# Mutating a nanobody against an Alteromonadales cupin

The surface covered by this nanobody was a stretch of β-strands and adjoining loops on a cupin domain-containing protein from Alteromonadales. All structures were computed, and each change in binding is a model's prediction for that variant rather than a measurement.

Target sequence: MLKKQNLFGQIPADLTVEVFDILYQKHGVTIERIVSNGQSSPEQGWYQQSHDEWVIVLQGSASLGFETEDDVQLAAGEHILIPSMMKHKVVTTSSNPPTIWLAVHVNNPAGCCADNADGTAL

Starting nanobody: QVQLQESGGGLVQAGGSLRLSCAASGTDISYLDMGWYRQAPGKQREWVAGISPDGLTTYADFVKGRFTISRDNAKNTVFLQMNSLKPEDTAVYYCNRETIFPGGGGLPWGKGTQVTVSS

Structure prediction before any mutation:
């Protein structure tokens, strides 16, 4: 049975920590809603990950920091792809209204293994 | 409540091996991209290795060939097999989720497990 849902619906009342909801996860793709309320990354340096992450701000605003790039401001409707291994952190998230994000994690989008270094077809 | 508990550290001679474990409770990490990180005194925390929900692994250059990340989703646990250890591997080792949100609302950081490599 098809089930319609609303990303702006059922926002938790307690947002003392960010809330994560996995919406879909198959075939190397994870789609997730995040609700932030003023939280940001700690000052302990940069974060790094082994996969691409695409994110959009659906409500509120946020700022992302990068080691060798300028900070990026995201308002509602704005999105960015953070490539694998790019050092990053969350500098700010809004709180009135809370920030609602949609994130897509991509680990193996073709469903297939390693590239063949000698150019042989897969 | 969500907790991550790292274990398996200790004192080992250079060239030795250790196997770290990261057990999660209060959440199912089998669907998450998980990573190992380390922090030496006076340095920033740095990424060591990552593993996807379906077992795809990636490693930092300084690790190359010495460490192996793995997961046992039935035990809600991630592992780091560390071989050919060097004194510069001395650090507190942590696991956490690989996401852009690790400090703000990802999984809470555990206490870590101390690895000390003597020459």
């Amino acid at each position: 049975m098809l089930k319609k849902q609303n990303l702006f619906g059922q926002i938790p009342a307690d947002l003392t920590v960010e809330v994560f909801d996995i919406l879909y996860q198959k075939h190397g793709v994870t789609i997730e809603r995040i609700v932030s309320n003023g939280q940001s990354s700690p000052e302990q340096g940069w974060y790094q990950q082994s996969h691409d992450e695409w994110v959009i701000v659906l409500q509120g605003s946020a700022s992302l920091g990068f080691e060798t790039e300028d900070d990026v401001q995201l308002a509602a409707g704005e999105h960015i792809l953070i490539p694998s291994m790019m050092k990053h952190k969350v500098v700010t998230t809004s709180s009135n209204p809370p920030t609602i994000w949609l994130a897509v994690h991509v680990n193996n989008p073709a469903g297939c293994c390693a590239d063949n270094a000698d150019g042989t077809a897969l | 409540q969500v907790q991550l508990q790292e274990s398996g550290g200790g004192l080992v001679q250079a060239g030795g091996s250790l196997r770290l474990s990261c057990a999660a409770s209060g959440t199912d990490i089998s669907y998450l991209d998980m990573g190992w990180y380390r922090q030496a005194p006076g340095k920033q925390r740095e990424w060591v290795a990552g593993i996807s929900p379906d077992g795809l692994t990636t490693y930092a250059d300084f690790v190359k060939g010495r460490f192996t990340i793995s997961r046992d989703n039935a035990k809600n646990t991630v592992f780091l097999q560390m071989n050919s250890l060097k004194p510069e591997d001395t650090a507190v080792y942590y696991c956490n989720r690989e996401t852009i949100f690790p400090g703000g609302g990802g999984l809470p950081w555990g206490k870590g497990t101390q690895v000390t490599v003597s020459s």

Numbering runs sequentially along each chain and follows no antibody scheme. At the outset, the binder's CDR3 made most of the contacts, reaching hydrophobic target residues such as Phe20, Ile34 and Val55, while CDR1 met the target's Gln25 and His51. Each candidate was compared with the parent sequence, meaning the best design up to that point.

## 1. G105P and G106E

Together, G105P and G106E were expected to reduce affinity. Both CDR3 glycines had only grazed the target's Phe20, and the candidate could not be placed reliably on the target. The loop may have needed their flexibility, although neither mutation was tested alone.

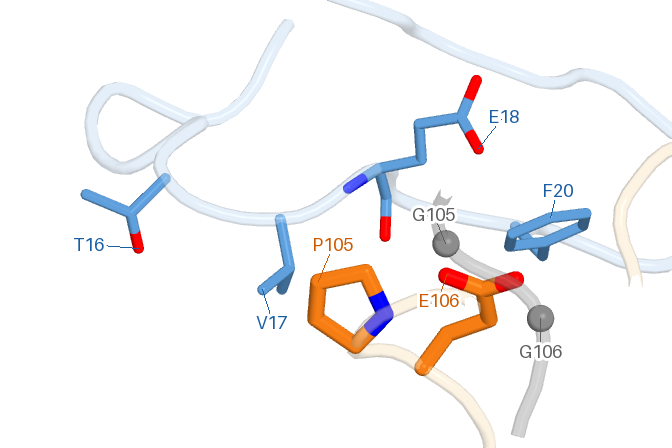
G105P and G106E overlaid on the parent's pose near target Glu18 and Phe20, with old side chains gray, new ones orange and target residues blue. These views use one predicted model apiece and draw its polar contacts as dashes; the discussion ignores those that don't recur across predictions.

## 2. R97N

The R97N candidate was predicted to bind more weakly. In CDR3, Arg97 had formed a salt bridge with the target's Glu32 and a hydrogen bond to its His105. With asparagine, no dependable binding mode emerged, plausibly because a short, neutral side chain cannot replace that charge pair.

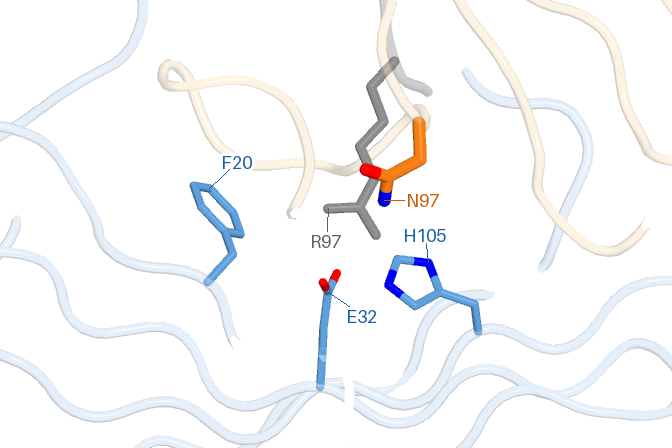
R97N beside target Phe20, Glu32 and His105.

## 3. L32Y, S52D and I100M

The predicted effect of L32Y, S52D and I100M was positive, and this candidate became the parent sequence. In CDR1, Tyr32 stayed as peripheral as the leucine had been. In CDR2, Ser52 had lacked a stable partner, whereas Asp52 hydrogen-bonded to both the side chain and backbone of the target's Ser50.

In CDR3, Met100 gave up the isoleucine's backbone hydrogen bonds to target Gln49 and Glu53. It retained packing against Val55, Ile82 and His88 and added Tyr47, Leu64 and Val90. A flexible, unbranched side chain may suit this largely hydrophobic pocket, but the three mutations shared the credit.

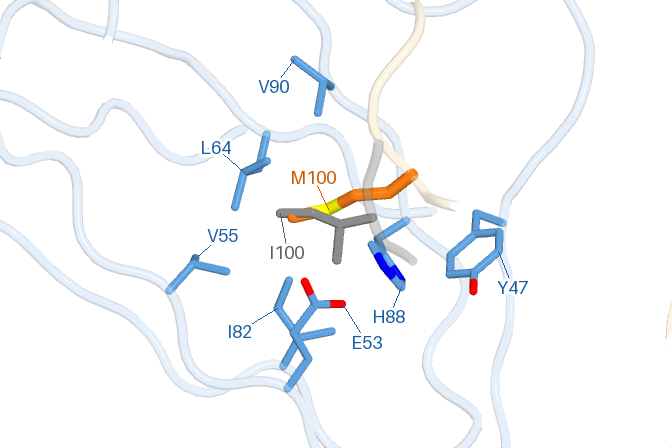
I100M among target Tyr47, Val55, Leu64, Ile82, His88 and Val90.

## 4. M100Y

M100Y was expected to reduce affinity. Methionine had nestled among the target's Val55, Leu64, Ile82 and Val90, while the tyrosine variant gave no trustworthy complex. A pocket that accepted isoleucine and methionine may have been too tight for a rigid ring with a polar tip.

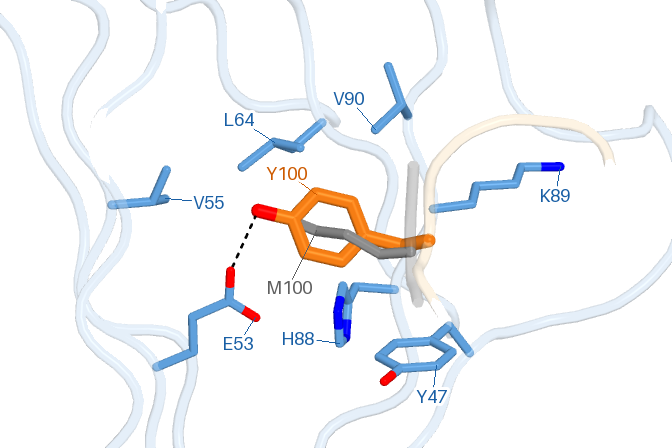
M100Y with target Tyr47, Val55, Leu64, His88 and Val90.

## 5. D33L, T99W and F101W

Combining D33L, T99W and F101W had a negative predicted effect. In the parent sequence, CDR1's Asp33 hydrogen-bonded to target Tyr47, Thr99 made only glancing contacts, and Phe101 lay against target Phe20, Ile34 and Trp101. The candidate's position was uncertain. Two new tryptophans may have crowded CDR3, but no single mutation could be blamed.

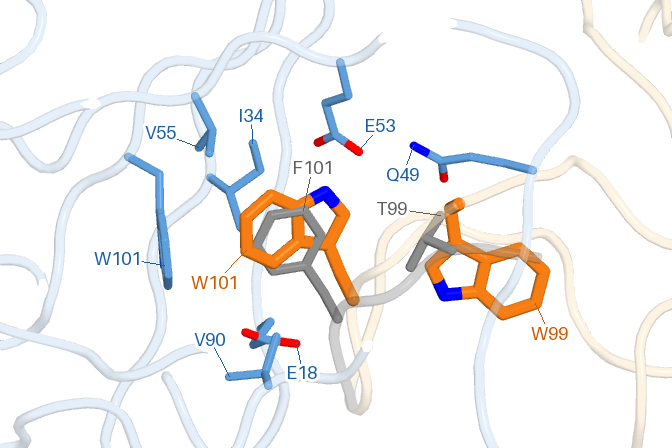
T99W and F101W near target Ile34, Val55, Val90 and Trp101.

## 6. Y32I

Y32I left predicted affinity about the same and was not kept. Isoleucine packed against the target's Gln25, which tyrosine had merely brushed, but the binder's neighboring Tyr31 lost its own contact there. Other contacts shifted too, suggesting a rearrangement without net benefit.

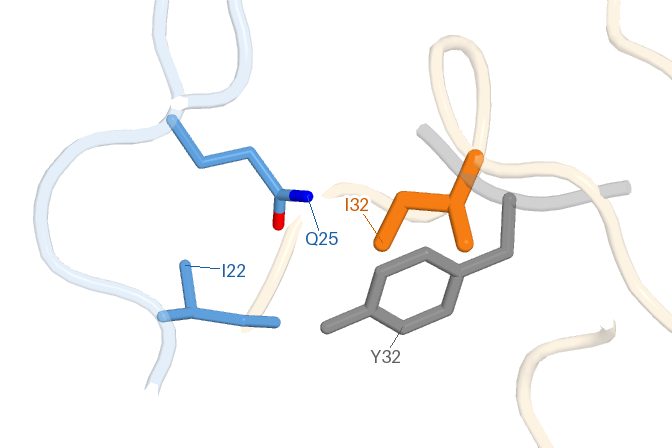
Y32I next to target Ile22 and Gln25.

## 7. G103S

G103S was expected to enhance affinity and joined the parent sequence. This CDR3 glycine had offered just a backbone hydrogen bond to the target's Glu18. Serine preserved it, added hydrogen bonds to that residue's backbone and side chain, and packed against Val17 and Glu18. Its small hydroxyl probably secured the binder to this acidic target loop.

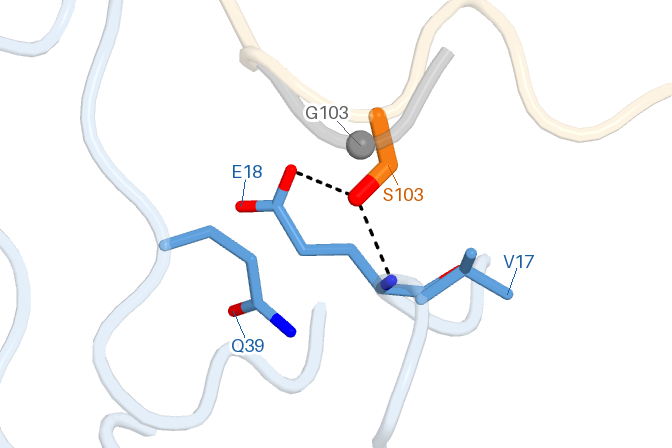
G103S with target Val17, Glu18 and Gln39.

## 8. D54N

With D54N, the nanobody was predicted to bind more tightly, so the mutation was carried forward. In CDR2, Asp54 had hydrogen-bonded to the side chain of the target's Ser50, and Asn54 engaged its backbone as well. An amide can donate hydrogen bonds as well as accept them, which may explain the gain. It also removed a negative charge close to the binder's Asp52.

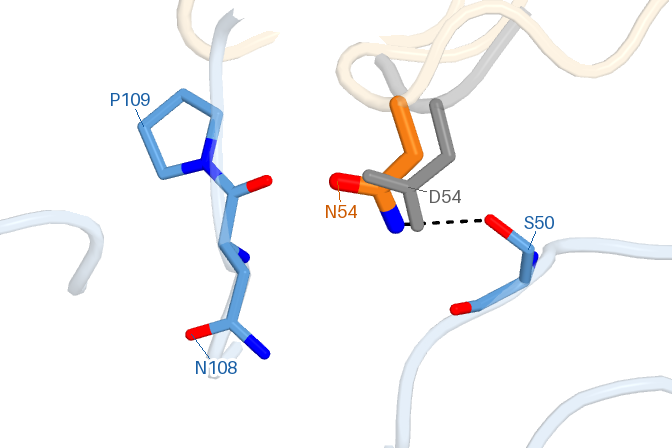
D54N near target Ser50, Asn108 and Pro109.

## 9. P53L, E98F and P102S

The trio of P53L, E98F and P102S was roughly neutral for predicted affinity, and the parent sequence stood. In CDR2, Leu53 added target His51 to the proline's contact with Asn107. In CDR3, Phe98 met target Tyr47 just as glutamate had. Ser102 traded the proline's packing on target Gln39, Ser40, Ser41 and Val90 for hydrogen bonds to Glu18. Meanwhile, the binder's Ser103 lost its backbone bond to Glu18, so gains and losses may have canceled.

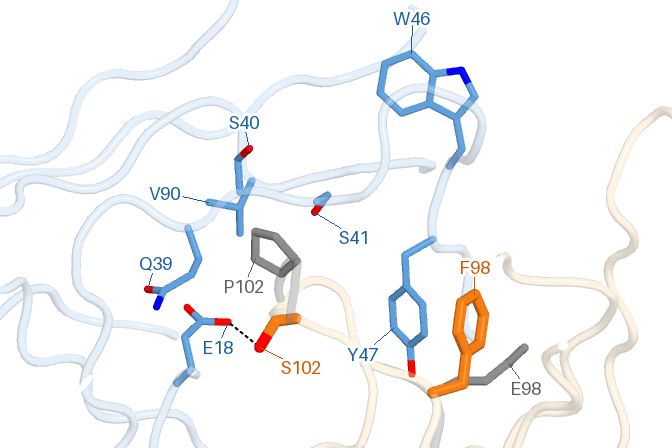
P102S and E98F with target Glu18, Gln39, Ser41 and Tyr47.

## 10. F101V

The predicted effect of F101V was strongly negative. The binder's Phe101 had spanned target Glu18, Phe20, Ile34, Val90 and Trp101, and with valine no convincing complex was found. Valine is hydrophobic too, but was probably too small to fill this broad, partly aromatic site.

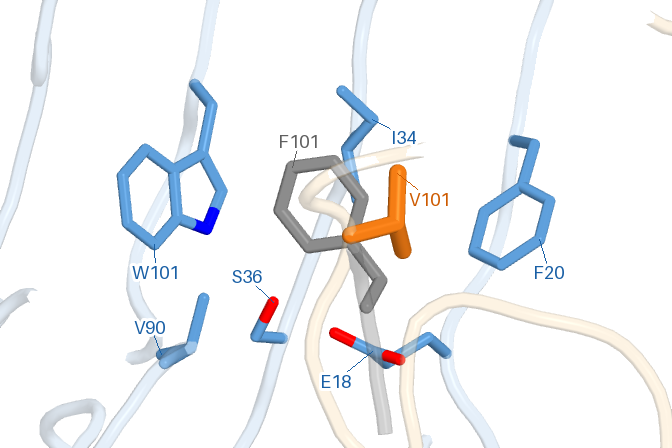
F101V facing target Phe20, Ile34, Val90 and Trp101.

## 11. P53L and P102S

As a pair, P53L and P102S were expected to enhance affinity, and both were adopted. Leu53 again reached target His51 and Asn107. Ser102 made a backbone hydrogen bond to target Glu18, and unlike proline it had a backbone NH to offer. The binder's Asn54 gained a bond to target Asn107, and Met100 gained one to Ser41.

This candidate differed from candidate 9 only in keeping Glu98, so E98F had apparently offset the benefit in that setting. Here, Ser103 also retained its backbone bond to the target.

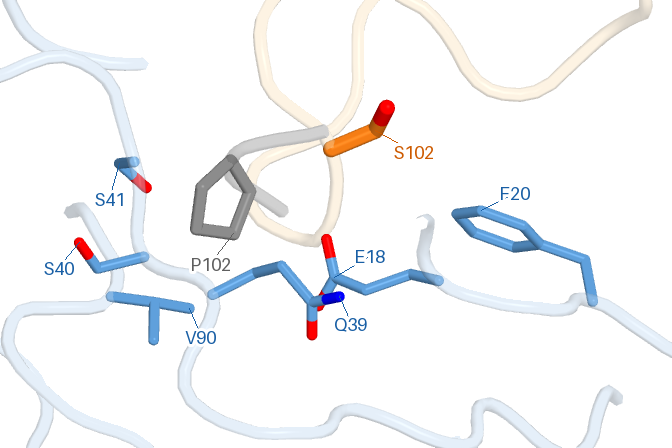
P102S beside target Glu18, Gln39, Ser40 and Ser41.

## 12. D33L, E98F and G105M

The candidate carrying D33L, E98F and G105M was predicted to bind more tightly and became the parent sequence. Asp33 and Glu98 had by now only faint contacts, whereas Leu33 packed against target Gln49 and Phe98 against Tyr47. Met105, like glycine, scarcely reached target Phe20.

Replacing two underused acidic side chains with nonpolar ones may have helped against an acid-rich target. However, D33L and E98F had each appeared in a rejected combination, so their value may depend on context, and G105M could not be discounted.

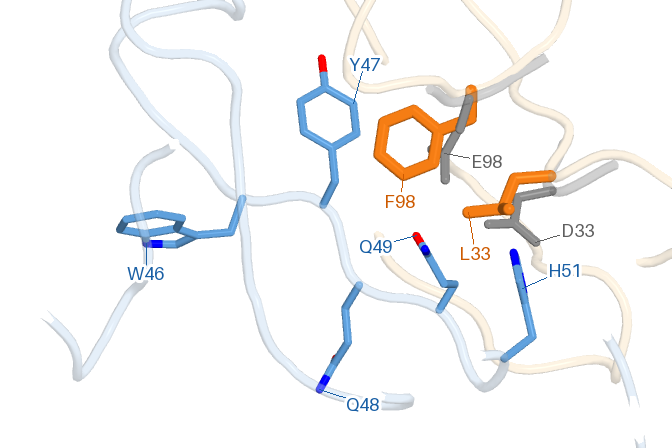
D33L and E98F with target Tyr47, Gln49 and His51.

## 13. L53S and F101L

L53S with F101L was expected to reduce affinity sharply. Ser53 lost the leucine's packing on target His51 and only skimmed Asn107. Leu101 touched the same target residues as phenylalanine, though perhaps less snugly. Elsewhere, the binder's Tyr31 and Tyr32 lost hydrogen bonds to target His27 and Gln25. Either smaller side chain could have been responsible.

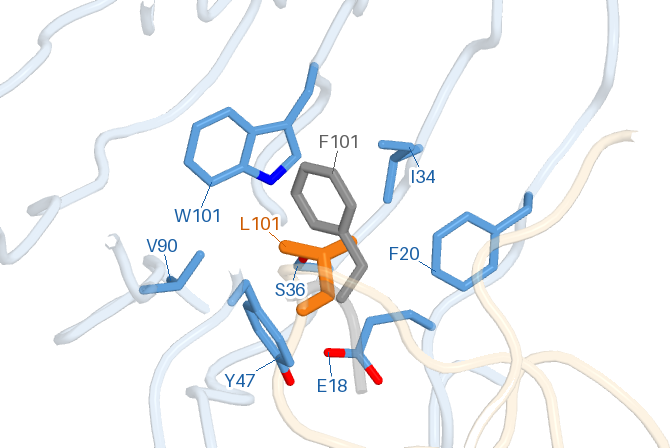
F101L among target Phe20, Ile34, Val90 and Trp101.

## 14. T99Q, S103N and G106I

Much weaker binding was predicted for T99Q, S103N and G106I together. Gln99 and Ile106 both packed against target Phe20, but position 99 lost its backbone hydrogen bond to Tyr47. Asn103 rested on target Pro42, abandoning the serine's bonds to Glu18. The new packing probably could not repay the lost hydrogen bonds, although the mutations were not separated.

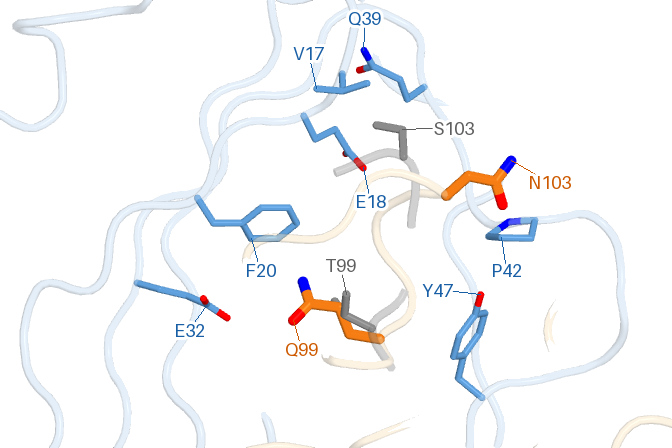
S103N and T99Q near target Glu18, Phe20, Pro42 and Tyr47.

## 15. F98W and F101W

Predicted affinity was essentially unchanged by F98W and F101W, and neither was retained. Trp98 packed against target Tyr47 as phenylalanine had. The binder's Trp101 kept most of the earlier contacts, exchanging target Val90 for Val55 and Ala103. Both sites seemed to tolerate a larger ring, which suggested that F101W alone did not explain candidate 5.

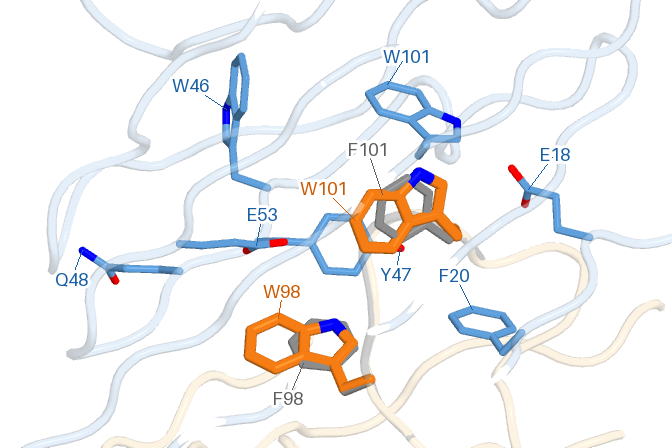
F101W and F98W with target Phe20, Tyr47 and Trp101.

## 16. D52N

D52N had a large negative predicted effect. Asn52 kept the aspartate's contacts with target Gln49 and Ser50 and even added a hydrogen bond to the Gln48 backbone. However, the binder's Asn54 lost its bonds to the target's Ser50 backbone and Asn107. Aspartate may have organized this CDR2 network, though the contacts only partly explained so large a drop.

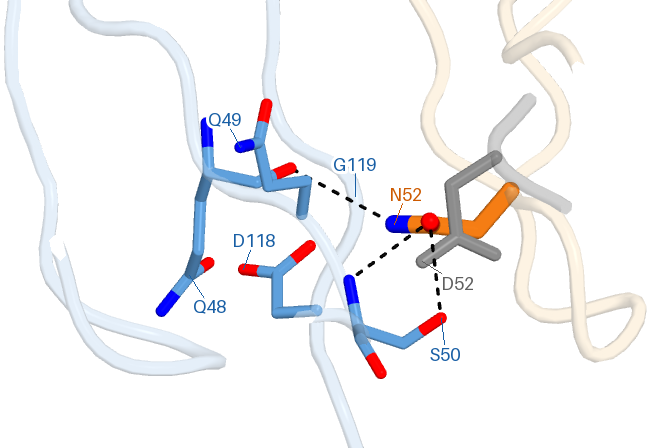
D52N beside target Gln48, Gln49 and Ser50.

## What this target wants from a binder

The best design was candidate 12, which carried L32Y, D33L, S52D, P53L, D54N, E98F, I100M, P102S, G103S and G105M. It was predicted to bind far more tightly than the starting nanobody, with a confidently modeled interface.

Final nanobody: QVQLQESGGGLVQAGGSLRLSCAASGTDISYYLMGWYRQAPGKQREWVAGIDLNGLTTYADFVKGRFTISRDNAKNTVFLQMNSLKPEDTAVYYCNRFTMFSSGMGLPWGKGTQVTVSS

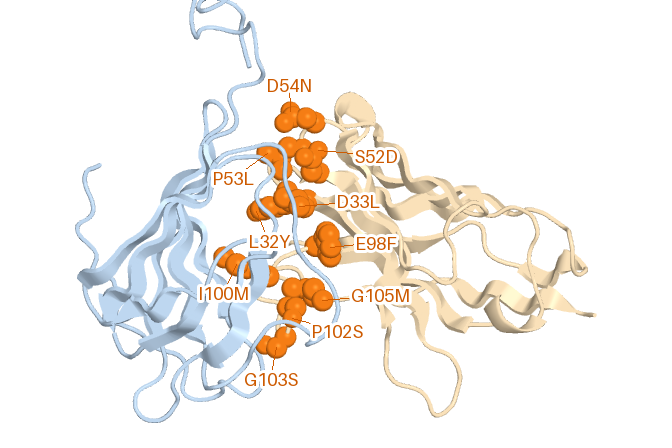
The whole final complex, with the target pale blue, the binder pale orange and side chains that differ from the start as orange spheres.

In CDR3, the predictions favored a flexible hydrophobic residue, Met100, against target Leu64 and Val90, and an aromatic ring at 101 against target Phe20, Ile34 and Trp101. Around that core, they favored Arg97 paired with target Glu32 and small serines at 102 and 103 bonded to target Glu18.

In CDR2, they favored acidic Asp52 and neutral Asn54 at the target's Ser50, so the same aspartate-to-asparagine swap had opposite predicted effects two positions apart. Nonpolar Leu33, Leu53 and Phe98 suited the target's loop from Tyr47 to His51, though that evidence came only from combinations.

The predictions argued against tyrosine at 100, valine at 101, and asparagine at 52 or 97. More tentatively, they disfavored shrinking Leu53 and Phe101 together, or extra CDR3 bulk that cost the hydrogen bonds to the target's Glu18 and Tyr47.